# Nanobody edits at the interface with a retroviral aspartyl protease

Target, a retroviral aspartyl protease from Thermoproteota (possibly one domain): MTLVRARVEIHGTKKQVTATALVGTGATLTLIDREVADEIGVKYTGRKIKLVVADGHELPSELAIVDKVVIEGEELPQAHIAVTEFPQKLRQRLETLQLCTWCIIGATTLETLELTPNPKTGKLEKTQALLL

Starting nanobody: EVQLVESGGGLVQPGGSLRLSCAASGRTSSIEVMGWFRQAPGQEREFVALIYLILDFTDYSDSAKGRFTISRDNAKNTVYLQMNSLKPEDTGVYFCAAAEGAFTPVKYWGQGTQVTVSS

Modelled complex:
């Protein structure tokens, strides 16, 4: 089984950042580290959300909006994301894997862009959908 | 759809060691995290140790750090918990746990194995 990764651009109100990010790990919303979110500028909604992780503890998180998310060339303006603080061990592991330490691409972002992770190739693929 | 079976519990004196095993079977390809929780009588189930199978790193509770080691056998879909320097407060039922990702709660639980640390 291969990790799924993808190129991501996050466009904030002040600046944009680009990196290769991990896809998945059960995240519903795309996760962005607080330091990066504040650096690029995001629109905090004031809505707190709970991320419950596998060890049972909660990561304090806040729902925010970025100007645009681009994944493998597919654009999503005014995207909802969760701002959280990434655990240090996760950051260190992501760095070792040559993945960005500040973003994990979540399921709702992929579904909206009609992208599907393929764990055999480690890449995203366009979802073939019937438009009604 | 995923079954987890623990083994290796028992009675041990303070300062002793035990090695727990958890074998996973069924649709294990969806499992990205495995590990151990424990429950003492009258207490809530608490986190002990996790191993992240795809990301390949481990995490421990404060009470486990330095005494317990989680590991895996890639060929057997099995994780282990080596418990050293056991104390009476380590007594409880140890549950194997599995999750489909780092940012989801545990989805599958084993039936538990008893660990008793007593002189």
């Amino acid at each position: 089984m291969t990790l799924v990764r993808a190129r991501v651009e996050i466009h904030g109100t002040k600046k944009q950042v680009t990196a290769t990010a991990l896809v998945g790990t059960g995240a519903t919303l795309t996760l962005i580290d607080r330091e990066v979110a504040d650096e690029i500028g995001v629109k905090y909604t004031g809505r707190k959300i709970k991320l419950v992780v596998a060890d049972g503890h909660e990561l304090p998180s806040e729902l925010a909006i970025v100007d645009k998310v681009v994944i493998e060339g597919e654009e999503l303006p005014q995207a909802h994301i969760a701002v959280t603080e990434f655990p240090q061990k996760l950051r260190q592991r992501l760095e070792t894997l040559q993945l960005c330490t500040w973003c994990i691409i979540g399921a709702t972002t992929l579904e909206t862009l009609e992208l599907t992770p393929n764990p055999k190739t480690g890449k995203l693929e366009k979802t073939q959908a019937l438009l009604l | 759809e995923v079954q987890l079976v623990e083994s290796g519990g028992g009675l041990v004196q303070p300062g002793g060691s035990l090695r727990l095993s958890c074998a996973a079977s069924g649709r294990t390809s969806s499992i990205e995290v495995m590990g151990w929780f424990r429950q003492a009588p009258g207490q809530e189930r608490e986190f002990v140790a996790l191993i992240y199978l795809i990301l390949d790193f481990t995490d421990y509770s404060d009470s486990a750090k330095g005494r317990f080691t989680i590991s895996r056998d890639n060929a057997k879909n099995t994780v282990y918990l080596q418990m050293n320097s056991l104390k009476p407060e380590d007594t409880g039922v140890y549950f194997c746990a599995a999750a489909e990702g780092a940012f989801t709660p545990v989805k599958y639980w084993g039936q538990g194995t008893q660990v008793t640390v007593s002189s």

The site included the target's loops around Thr25 and Ala54–Asp55, neighbouring strands, and helical residues Lys89, Leu90 and Arg93. The binder's CDR3 lay along Thr25, Gly26 and Val52–Ala54, CDR2 reached the helical residues, and framework Phe37 and Phe47 rested against target Asp55. Numbering ran sequentially along each chain, without an antibody scheme.

All structures and binding changes described here were computed, not observed experimentally.

## F103P

With F103P in CDR3, the complex was predicted to form far less readily. Binder Phe103 had packed against target Leu31, Val53, Leu59, Leu90 and Ile104, and its backbone had hydrogen-bonded to Thr25. The candidate had no reliable pose, probably because proline is too short for this hydrophobic pocket and lacks a backbone NH.

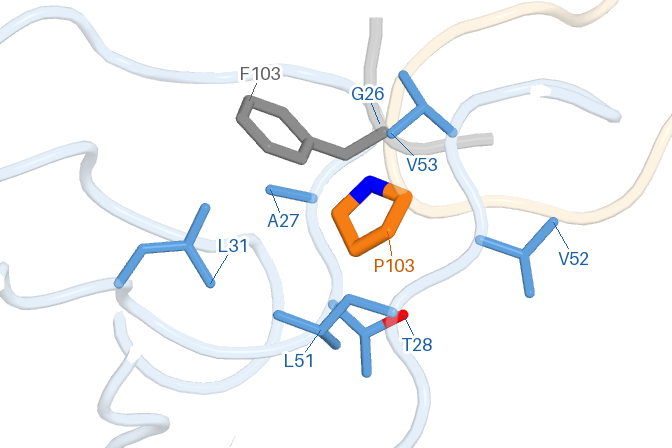
F103P near target Leu31, Val52 and Val53, with the old side chain gray, the new one orange and target residues blue. Each close-up shows one of several predicted models, with close polar atoms joined by dashes; a bond that most other predictions lack is treated as absent in the text.

## S29I and L50D

The predicted effect of S29I (CDR1) with L50D (CDR2), judged against the starting design, was a large reduction in binding. Binder Ser29 had only grazed target Met1, whereas Leu50 had packed against Ala54 and Asp55. No dependable pose emerged. A carboxylate beside target Asp55 could be repelled, although neither edit was tested alone.

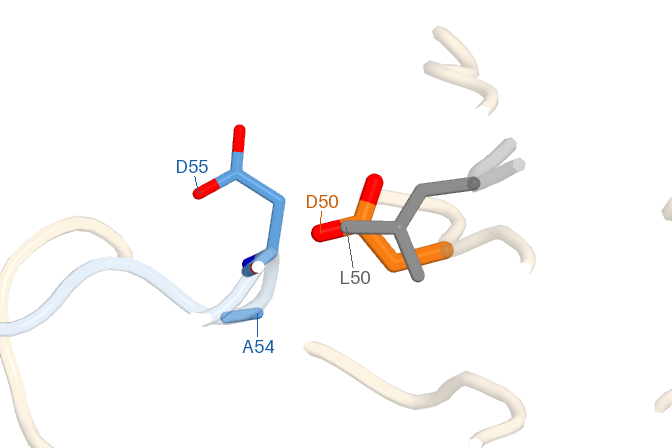
L50D beside target Ala54 and Asp55.

## L50N and L55E

Together, L50N and L55E in CDR2 sharply reduced predicted binding. Binder Leu50 had covered target Ala54 and Asp55, while Leu55 had touched Leu22 and hydrogen-bonded through its backbone to Arg93. The candidate could not be placed reliably. Burying polar groups instead of leucines may have been costly at either position.

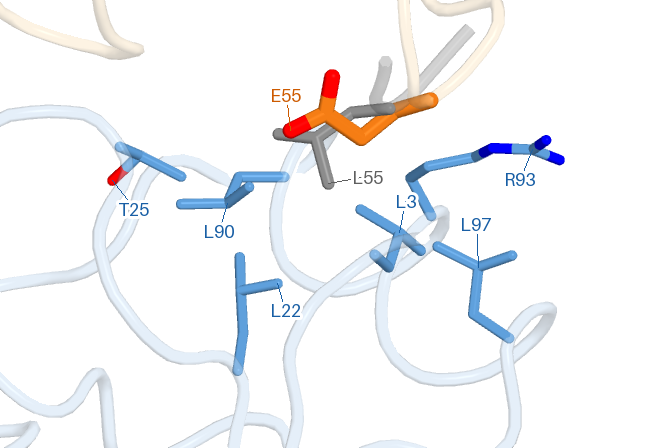
L55E, overlaid on the earlier pose, near target Leu3, Leu22 and Arg93.

## D59G

Of the starting design and the D59G candidate, the former was predicted to bind far better. Binder Asp59, in CDR2, had formed a salt bridge with target Lys89 while lying near the like-charged Asp55. Glycine left the pose uncertain, suggesting that the attraction had outweighed the repulsion.

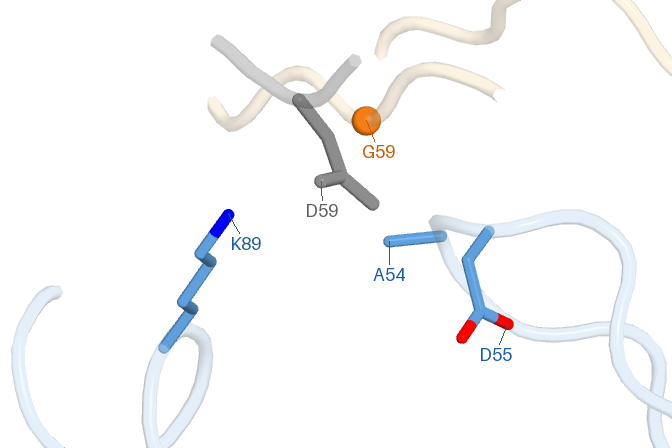
D59G near target Asp55 and Lys89.

## F57V

With F57V in CDR2, the target was predicted to be engaged worse than by the starting design. Binder Phe57 had packed against target Lys89, Leu90 and Arg93, and the smaller valine no longer reached Leu90. The binder also lost its Asp56 salt bridge to Arg93 and its Phe103 backbone bond to Thr25. New contacts, from binder Glu32 to Thr25 and Thr104 to Val52, apparently did not compensate.

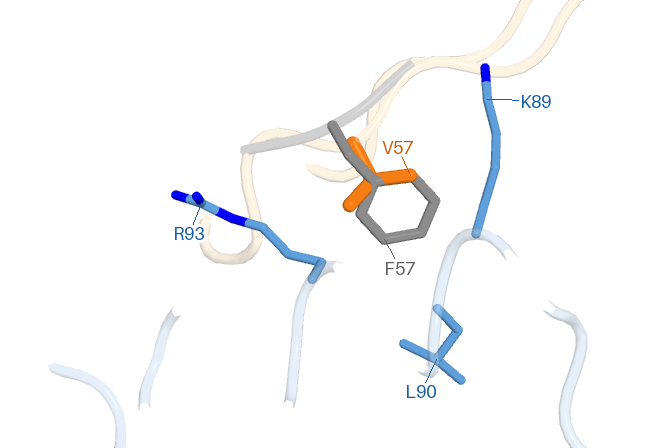
F57V against target Lys89, Leu90 and Arg93.

## T104V

With T104V in CDR3, the complex was predicted to form about as readily, and the starting design was kept. Like threonine, the similarly shaped valine packed on target Gly26 and bonded backbone to backbone with Ala54, so the hydroxyl appeared dispensable. Elsewhere, binder Phe57 lost contact with target Leu90.

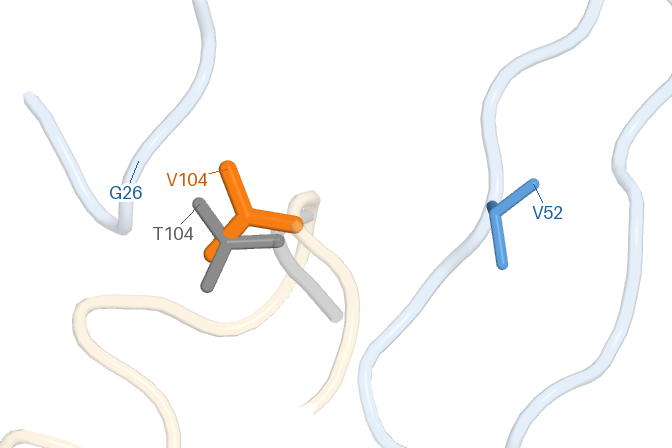
T104V near target Gly26 and Val52.

## F57W and F103M

The predicted effect of F57W with F103M was an improvement, and this candidate became the best design so far. Binder Trp57 kept phenylalanine's contacts with target Lys89, Leu90 and Arg93. Met103 stayed in the hydrophobic pocket, gaining target Pro87 and losing Ile104. The backbone bonds from binder Ala102 and position 103 to Thr25 disappeared, as did the Asp56–Arg93 salt bridge. A broader ring or a more adaptable pocket residue may have helped, but their contributions could not be separated.

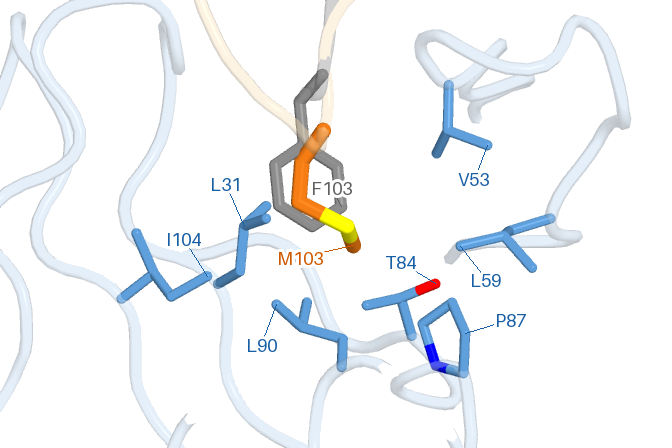
F103M among target Leu31, Val53, Leu59, Pro87, Leu90 and Ile104.

## I54W and M103I

In the new best design, I54W (CDR2) with M103I greatly reduced predicted binding. Binder Ile54 had rested on target Met1 and Leu3, and Met103 had occupied the pocket. No trustworthy pose was found. Tryptophan may have crowded the target's N-terminus, or the shorter, β-branched isoleucine may have fitted the pocket poorly.

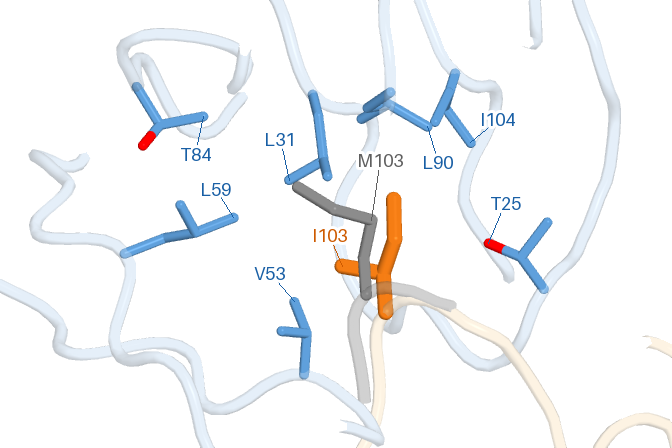
M103I near target Leu31, Val53, Leu59 and Leu90.

## V106P

Of the best design so far and the V106P candidate, the candidate was the better predicted binder and was carried forward. In CDR3, Val106 had scarcely reached target Ala54, whereas proline packed against it. Binder Ala102 and Met103 regained their backbone bonds to Thr25, although Met103 lost Pro87. Proline plausibly stiffened the loop in a shape suited to those bonds.

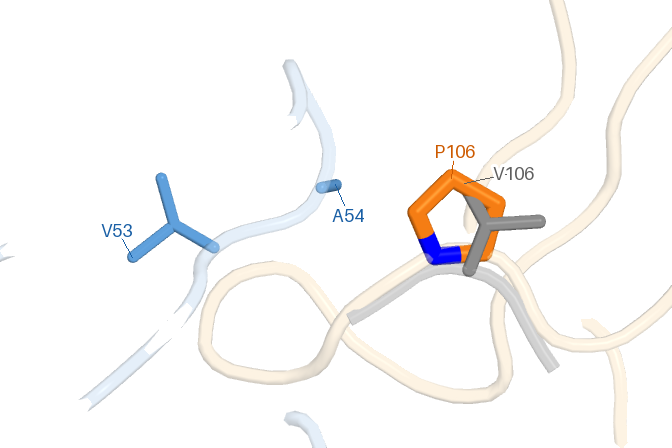
V106P beside target Val53 and Ala54.

## D59Y

With D59Y in place, predicted engagement of the target was far worse than for the best design so far. Binder Asp59 had packed against target Lys89 and formed a salt bridge with it. Tyrosine, like glycine, gave no reliable pose. Because the small and large replacements fared alike, lost charge was the likeliest explanation.

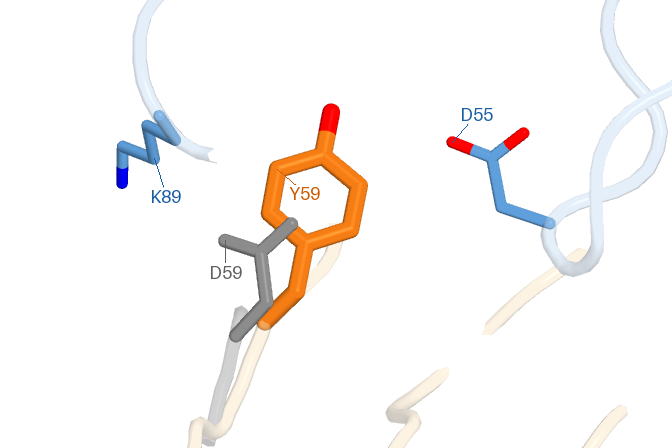
D59Y near target Asp55 and Lys89.

## D56Y

With D56Y in CDR2, the complex was predicted to form about as readily as before, and the edit was not retained. Tyrosine kept aspartate's backbone hydrogen bond to target Arg93 and added a bond to the Met1 backbone, while binder Trp57 lost Leu90. Asp56 had already lost its salt bridge, which may explain why its charge was expendable.

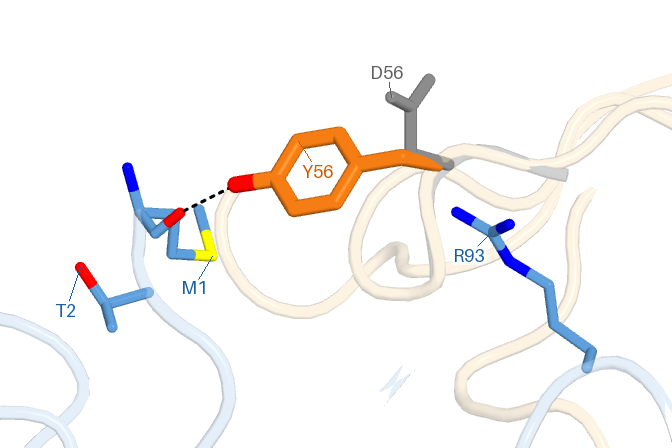
D56Y near target Met1, Thr2 and Arg93.

## T104N and P106E

The predicted effect of T104N with P106E, relative to the best design so far, was a large loss of binding. Binder Thr104 had contacted target Gly26 and the Ala54 backbone, and Pro106 had packed on Ala54. The pose became uncertain. Losing threonine's branched shape, which valine had preserved, or proline's rigidity could each have unsettled CDR3.

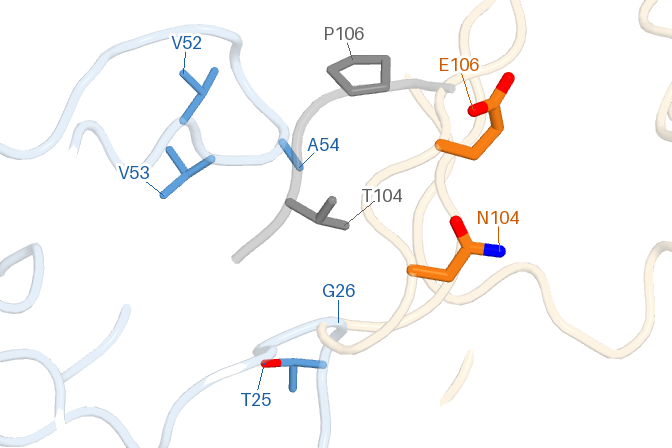
T104N and P106E, overlaid on the earlier pose, near target Gly26, Val52 and Ala54.

## P105Q

In CDR3, P105Q strongly reduced predicted binding. Binder Pro105 had packed against target Val52, and the candidate could not be positioned with confidence. Flexible, polar glutamine probably sacrificed both a nonpolar contact and a restraint on the loop.

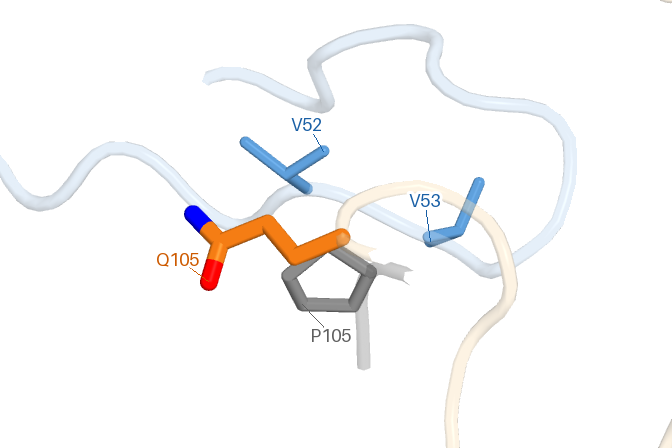
P105Q, overlaid on the earlier pose, beside target Val52 and Val53.

## M34L and D56G

Of the best design so far and the candidate carrying M34L (CDR1) and D56G, the candidate was predicted to bind better and took its place. Neither residue at binder position 34 consistently touched the target, and Gly56 gave up aspartate's backbone bond to Arg93. Nearby, binder Ile54 gained target Thr2, Leu55 gained Leu3, and Trp57 gained Leu97. Leu55 lost its bond to Arg93, and Trp57 and Asp59 stopped packing on Lys89. Glycine may have let CDR2 resettle, although an internal effect of Leu34 remained possible.

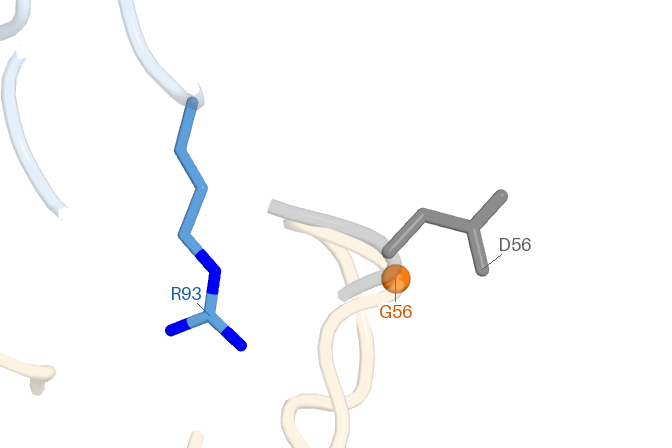
D56G near target Arg93.

## L55M and D59Y

With L55M and D59Y in place, the target was predicted to be engaged far worse than by the best design so far. Binder Leu55 had packed against target Leu3 and Leu22, and Asp59 had by then bridged to Lys89 and Arg93. No credible pose resulted. D59Y alone had been similarly damaging earlier, so little could be inferred about methionine.

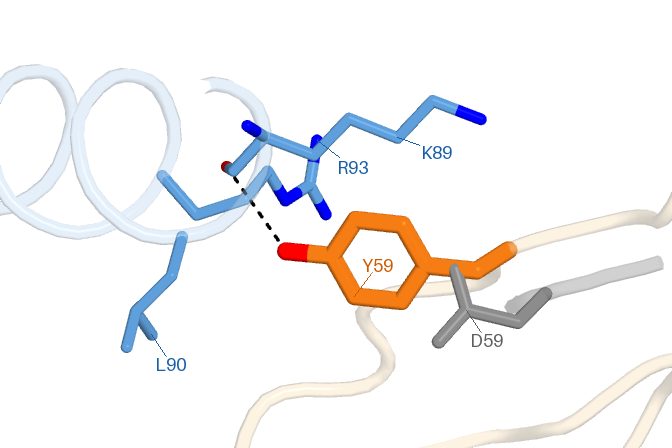
D59Y near target Lys89, Leu90 and Arg93.

## Y52W and W57I

With Y52W and W57I in CDR2, the complex was predicted to form far less readily than with the best design so far. Binder Tyr52 had only brushed target Ala54, whereas Trp57 had covered Leu90, Arg93 and Leu97. The pose was unreliable. Isoleucine, like valine, may have been too small for that surface, though crowding by Trp52 was not excluded.

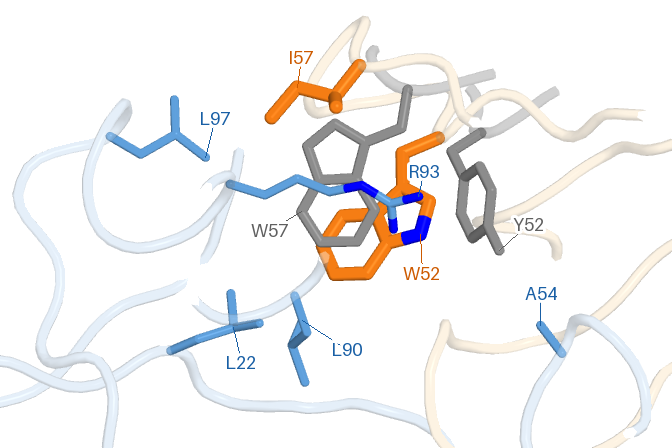
Y52W and W57I near target Ala54, Leu90, Arg93 and Leu97.

## The final design and the target's preferences

The best design overall carried M34L, D56G, F57W, F103M and V106P. It was predicted to bind far better than the starting nanobody, with a confidently modelled interface.

Final sequence: EVQLVESGGGLVQPGGSLRLSCAASGRTSSIEVLGWFRQAPGQEREFVALIYLILGWTDYSDSAKGRFTISRDNAKNTVYLQMNSLKPEDTGVYFCAAAEGAMTPPKYWGQGTQVTVSS

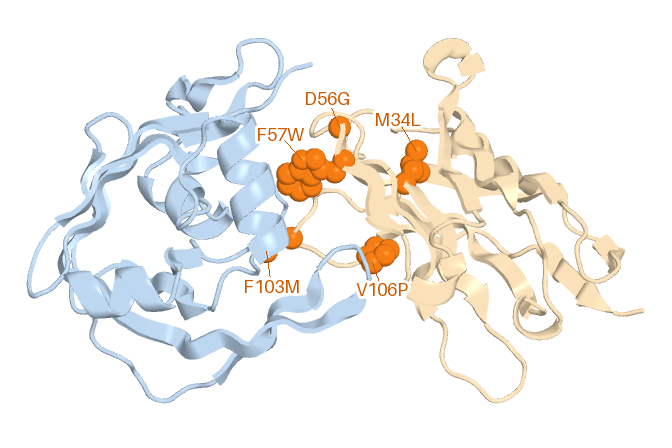
The final complex, with the target pale blue, the binder pale orange and side chains differing from the start as orange spheres.

The predictions favored a restrained CDR3 whose backbone bonded to target Thr25 and Ala54. They favored a long hydrophobic residue at binder position 103, where methionine finally packed against target Thr25, Ala27, Val53 and Ile104. Threonine or valine suited position 104, followed by prolines against target Val52 and Ala54.

In CDR2, the predictions favored aspartate at 59, facing target Lys89 and Arg93, and a large aromatic residue at 57. Position 56 needed no charge and accepted glycine. Binder Leu50 covered target Ala54 and Asp55, while Ile54 and Leu55 covered the N-terminus and Leu22, although these positions were edited only in combinations.

The clearest changes to avoid were removing the charge at 59, shrinking 57, placing proline at 103 and replacing Pro105 with glutamine. Paired edits also argued, less firmly, against polar residues at 50, 55 and 106.